# Substitutions in a nanobody against a Halovibrio DUF2007 protein

The target is a DUF2007 domain-containing protein from Halovibrio.

Target sequence: MTQVVSATYNSTMQAVNAYDELISMDFPREKVFFDKDANVVKVIVPDPGQREAQEMLNRHEPVDVQITPYEE

Starting nanobody, numbered sequentially along the chain: QVQLVESGGGLAKPGGSLRLSCVATGTDFKIVLAGWYRQAPGKDRELVAEILMRGATRYADSVKGRFTISRDDAKNAVYLQMSDLKSEDTAVYYCNILALLLGGSDDDVLDYWGQGTRVTVSS

Co-folded model of the target and the binder:
């Protein structure tokens, strides 16, 4: 149902560009996270938004993308 | 290469306002991500507000509706307008900037911190 989509990037610039795109779109901002030290962007997203979130993260060429279940 | 100068801190009464300024100086850089963090005595540093290069903003729940972050790219400045100040807002406030250095090696994004400016809110 609700999942965490985590993307890891090879550079901080790629990561921050992905973060900026997600925050600029109509995602709930409390559900988007950026770890600038690890170059990781995470999105907590329900099923209707999952494909869009993955497409946006992939646009910035991540080196790894993981999808895990979100637990409340 | 990039130096941050913070100003605007000081003493305020509850309900008052302060405006923090952070001016970044240096050559050939762009501010990619800017934010204000704060650290109260005995607590961990926490994000207060951040603003991205497209202008999107994010705030801590404790300051939403009271604080506003903004940026002026022509001046390389970042501001935090603090309104309706509360005693809980007492802390040292730090400016943080991710800067992309231009004119040299590609992909040079570096993290810079100010030295901090103290804000005290007391009755």
């Amino acid at each position: 149902m609700t999942q965490v989509v985590s993307a890891t990037y090879n550079s901080t610039m790629q990561a921050v560009n992905a973060y900026d795109e997600l925050i600029s779109m109509d995602f709930p901002r409390e559900k988007v996270f950026f770890d600038k030290d690890a170059n990781v962007v995470k999105v907590i997203v329900p099923d209707p938004g999952q494909r869009e979130a993955q497409e946006m993260l992939n646009r910035h060429e991540p080196v790894d993308v993981q999808i895990t279940p979100y637990e409340e | 290469q990039v130096q941050l100068v913070e100003s605007g801190g000081g003493l305020a009464k509850p309900g008052g306002s302060l405006r923090l300024s952070c001016v970044a100086t240096g050559t050939d850089f762009k501010i990619v991500l800017a934010g204000w963090y704060r650290q109260a005595p005995g607590k961990d540093r926490e994000l207060v507000a951040e603003i991205l290069m497209r202008g999107a903003t994010r705030y801590a729940d404790s300051v939403k509706g009271r604080f506003t972050i903004s940026r002026d790219d022509a001046k390389n400045a970042v501001y935090l307008q603090m309104s309706d100040l509360k005693s809980e807002d007492t802390a040292v406030y730090y400016c943080n900037i991710l800067a992309l250095l231009l004119g040299g090696s590609d992909d040079d994004v570096l993290d810079y911190w100010g030295q901090g400016t103290r804000v005290t809110v007391s009755s």

All structures and binding outcomes here are computed, not measured.

## M53L, A56M and V109L

The first candidate combines M53L and A56M in CDR2 with V109L in CDR3, and is predicted to bind worse than the start. Originally, M53 rests against target M13, A56 grazes target I23 and S24, and V109 meets target T12 and M13. The candidate cannot be placed reliably, so the responsible substitution is unknown.

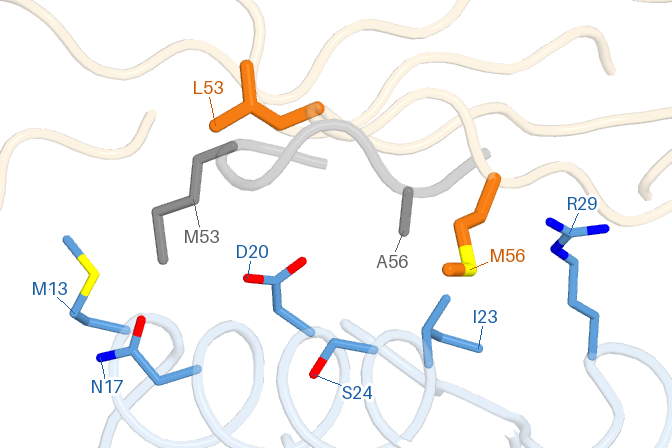
A56M and M53L near target M13, D20, I23 and S24, with old side chains gray, new ones orange and target residues blue. The close-ups each come from a single predicted structure, whose polar contacts are dashed; a bond that most other predictions lack is treated as absent in the text.

## L52W and T57S

With L52W and T57S in CDR2, the modelled interaction gets weaker. L52 lies against helical target residues Y19 and D20, while T57 makes no lasting contact. Tryptophan may be too bulky here, but the pose is uncertain and T57S could contribute.

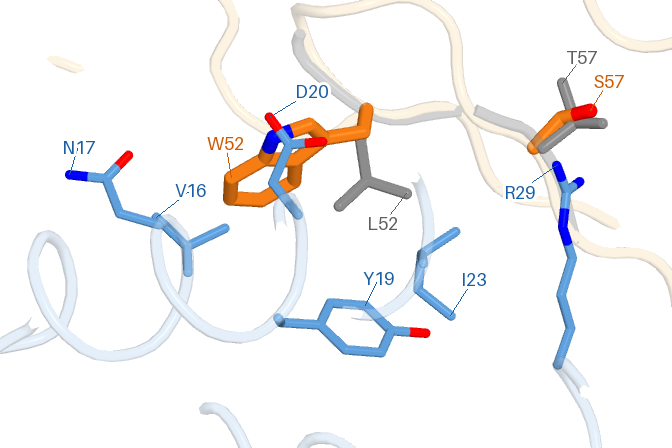
L52W and T57S, overlaid on the earlier pose, near target Y19, D20 and I23.

## L33Y, L100V and V109T

Combining L33Y in CDR1 with L100V and V109T in CDR3 leaves predicted binding about the same. Position 33 shifts from target F34 to K36. V100 engages target M13 more fully, while T109 keeps only target T12, and binder L52 gains target I23. These exchanges may cancel out.

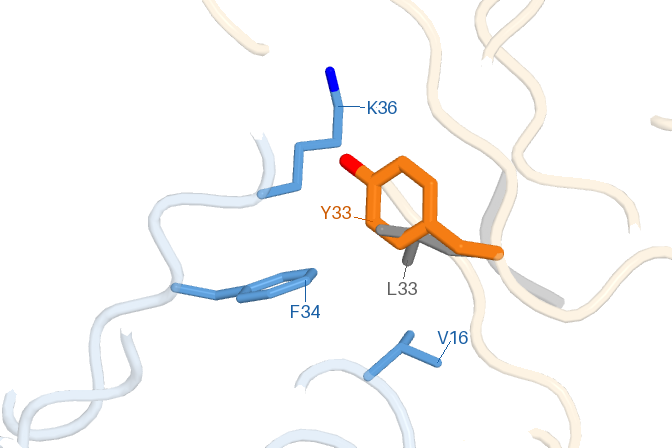
L33Y beside target V16, F34 and K36.

## R58K

R58K in CDR2 makes little difference to the modelled interaction. Lysine keeps arginine's hydrogen bond to the backbone of target V32 but loses the one to target Y19. Binder T57 gains a hydrogen bond to target R29, and binder D111 loses its salt bridge to target K36. The start remains the running best.

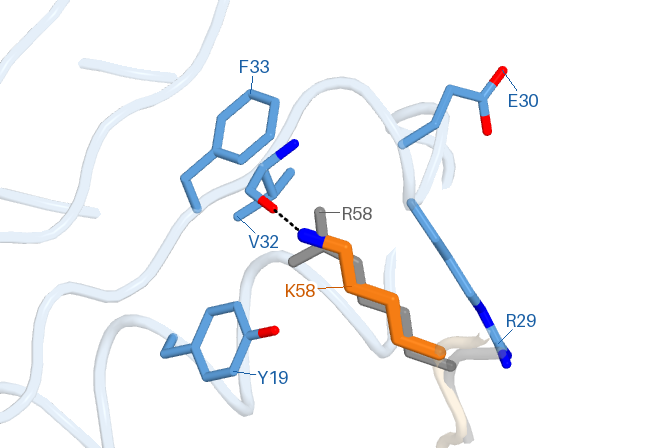
R58K with target Y19, R29 and V32.

## L52V

The candidate carrying L52V in CDR2 is predicted to bind better and becomes the running best. Valine keeps target Y19 and D20 and adds I23. Binder L33 reaches target Y19 and the binder's M53 backbone hydrogen-bonds to target D20, although binder V32 loses target M13. The shorter side chain may let the loop settle closer to the helix.

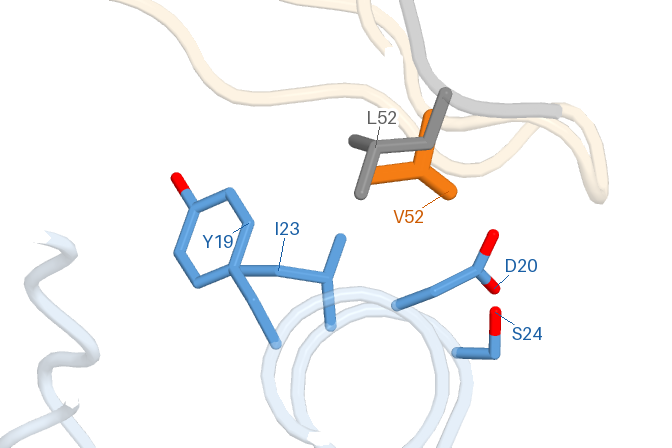
L52V near target Y19, D20 and I23.

## R54V

R54V in CDR2 weakens the modelled interaction. Arginine holds target D20 through packing, a salt bridge and a backbone hydrogen bond. No dependable pose emerges with valine, whose nonpolar side chain is probably a poor partner for that carboxylate.

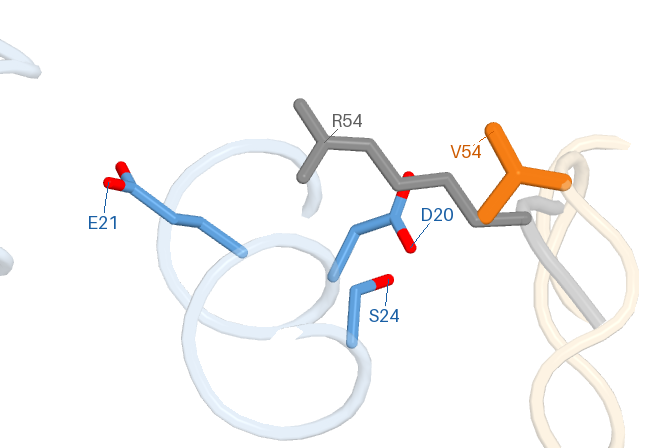
R54V beside target D20, E21 and S24.

## R58L

With R58L in CDR2, the modelled interaction gets stronger, and the substitution is carried forward. Arginine's hydrogen bonds to target Y19 and the target V32 backbone give way to glancing contact with target Y19 and I23. Leucine may suit these hydrophobic neighbours, but the contacts alone do not explain the gain.

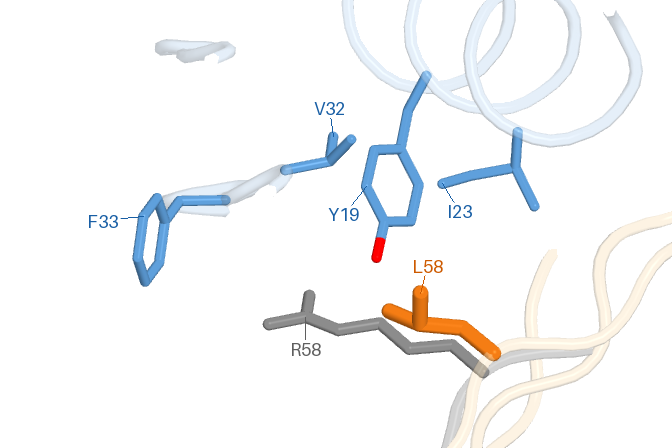
R58L with target Y19, I23 and V32.

## L33F, E50I and M53F

This candidate adds L33F in CDR1 and E50I and M53F in CDR2, and is predicted to bind far worse. In the running best, L33 touches target V16, Y19 and F34, and the M53 backbone bonds to target D20. E50 hydrogen-bonds to target Y19 and forms a salt bridge with target K36. Isoleucine can do neither, a plausible cause, though the pose is unreliable and no substitution is isolated.

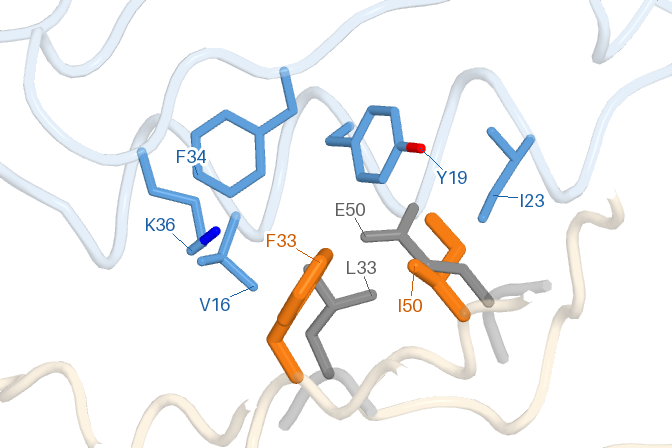
L33F and E50I among target V16, Y19, F34 and K36.

## A56T and L98Y

Pairing A56T in CDR2 with L98Y in CDR3 makes the modelled interaction much weaker. Beforehand, A56 fits against target I23 and S24, and L98 against target V16, F34 and K36. Either larger replacement might crowd its site, but there is no trustworthy pose to confirm this.

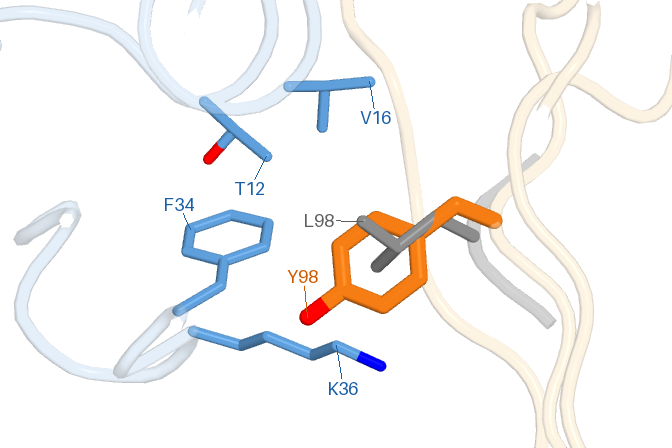
L98Y near target V16, F34 and K36.

## D107E

D107E in CDR3 leaves predicted binding essentially unchanged and is not kept. Aspartate hydrogen-bonds to target S11, whereas glutamate finds no steady partner, suggesting that this bond contributes little.

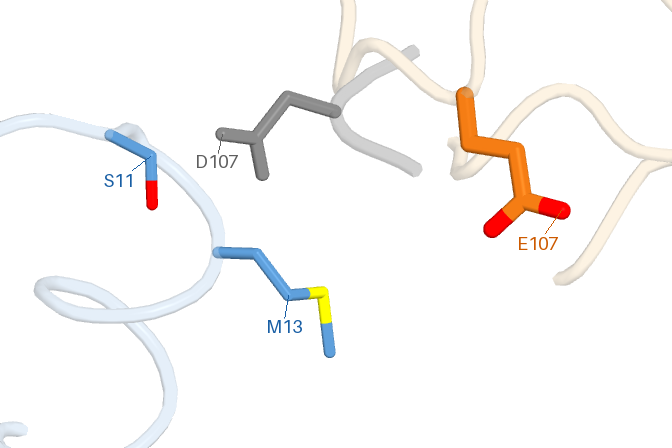
D107E beside target S11 and M13.

## L98E

With L98E in CDR3, the nanobody is predicted to bind worse. Glutamate forms a salt bridge with target K36 but gives up leucine's contacts with target V16 and F34. Binder L33 also loses target V16. The new charge pair apparently cannot repay the lost hydrophobic packing.

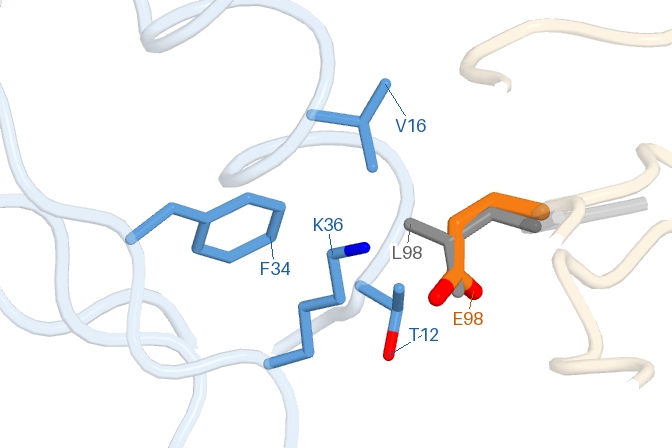
L98E with target V16, F34 and K36.

## M53N

The modelled interaction gets weaker with M53N in CDR2. The backbone hydrogen bond to target D20 survives, but binder A56 loses contact with target S24. The loop may shift, since the contacts at position 53 itself offer no explanation.

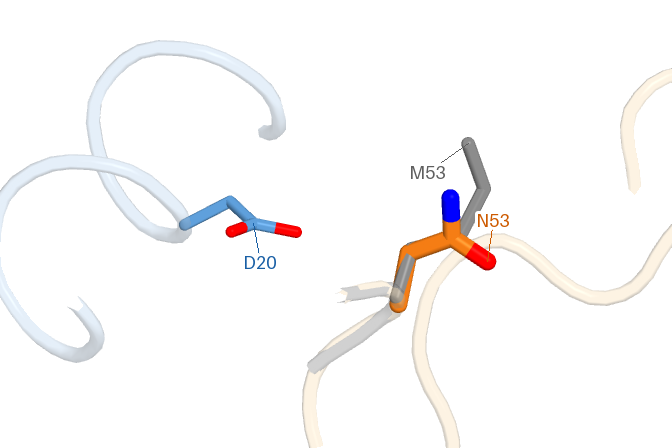
M53N beside target D20.

## E50Y and L58F

Together, E50Y and L58F in CDR2 give a candidate predicted to bind far worse. E50 previously bonds to target Y19 and K36, while L58 brushes target Y19 and I23. The new arrangement is unresolved, so lost charge and added aromatic bulk both remain possible causes.

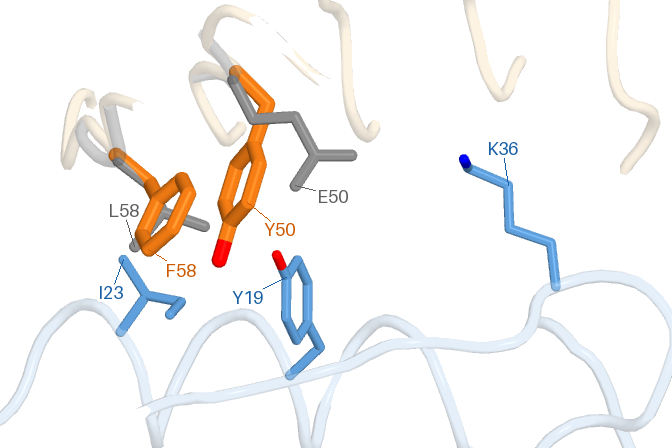
E50Y and L58F, overlaid on the earlier pose, near target Y19, I23 and K36.

## D108E and V109P

D108E and V109P in CDR3 strengthen the modelled interaction, and both join the running best. D108 has no stable contact, but E108 lies against target S11 and T12 and hydrogen-bonds to the backbone of target T12 and M13. P109 keeps valine's packing on those last two residues. Binder V32 regains target M13, and binder L98 gains target T12. Glutamate's reach and proline's rigidity may both help.

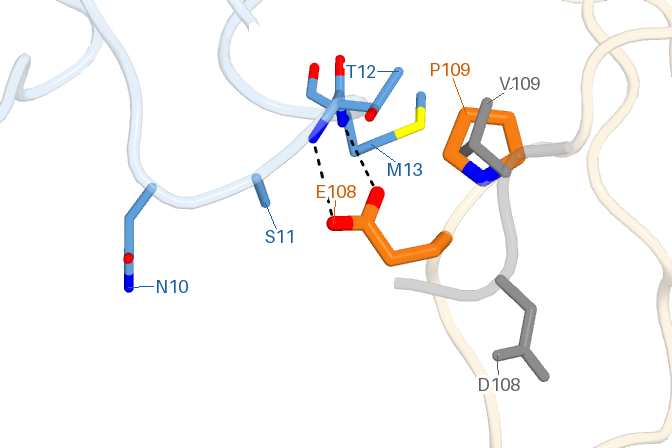
D108E and V109P along target N10, S11, T12 and M13.

## M53Y, R54T and A56H

The candidate with M53Y, R54T and A56H in CDR2 is predicted to bind better, and all three are kept. Y53 trades the backbone bond to target D20 for packing on target V16 and a hydrogen bond to target N17. Arginine's salt bridge disappears, but T54 and H56 both touch and hydrogen-bond to target D20, and H56 retains target I23 and S24.

Elsewhere, binder E50 recovers its salt bridge to target K36, and binder L58 settles against target Y19. Binder L33 loses target V16, and binder V52 loses target Y19 and I23. The new polar contacts may explain why arginine is dispensable here, unlike in R54V, but the gain belongs to the combination.

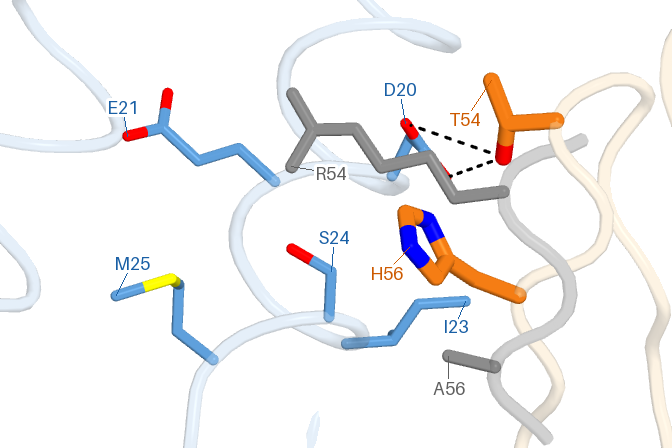
R54T and A56H near target D20, I23 and S24.

## E50W and L98D

With E50W in CDR2 and L98D in CDR3, the modelled interaction gets far weaker. E50 pairs with target Y19 and K36, and L98 covers target F34 and K36. Their replacements yield no convincing pose, perhaps because they remove both a salt bridge and hydrophobic packing.

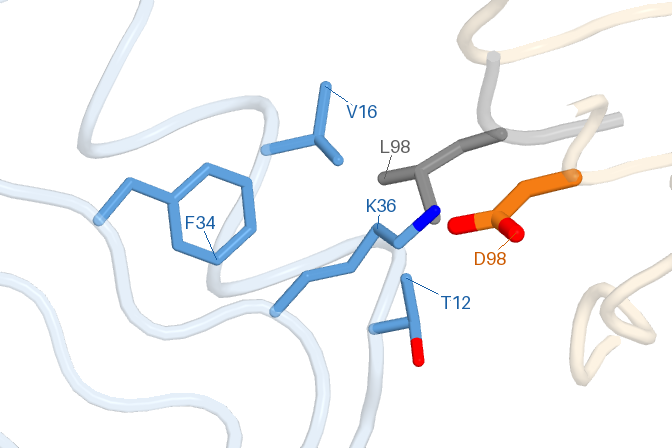
L98D among target T12, V16, F34 and K36.

## The final design: L52V, M53Y, R54T, A56H, R58L, D108E and V109P

The overall best carries these seven substitutions. It is predicted to bind far better than the start, with a confidently modelled interface.

Final sequence: QVQLVESGGGLAKPGGSLRLSCVATGTDFKIVLAGWYRQAPGKDRELVAEIVYTGHTLYADSVKGRFTISRDDAKNAVYLQMSDLKSEDTAVYYCNILALLLGGSDDEPLDYWGQGTRVTVSS

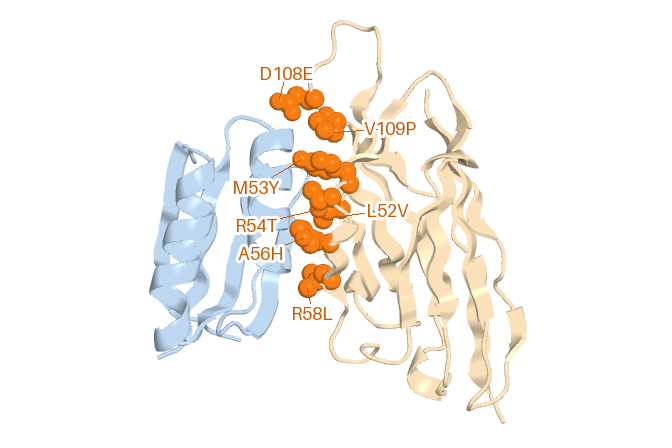
The final complex, with the target pale blue, the binder pale orange and side chains that differ from the start as orange spheres.

## What this target wants from a binder

Along the target helix, the predictions favor compact valine at binder position 52 and leucine at 58. They also favor Y53, T54 and H56 as a set, supplying hydrogen bonds to target N17 and D20. Near the helix's beginning, the binder's E108 and P109 together cover target S11 to M13.

Around target Y19, F34 and K36, the predictions favor keeping leucines at binder positions 33 and 98 and glutamate at 50. Every candidate replacing E50 is predicted to bind far worse, although each also carries other substitutions.

The predictions argue against valine at 54, asparagine at 53 and an acidic residue at 98. Bulky aromatics at 50, 52 and 98 also look unfavorable, though that evidence comes only from combinations.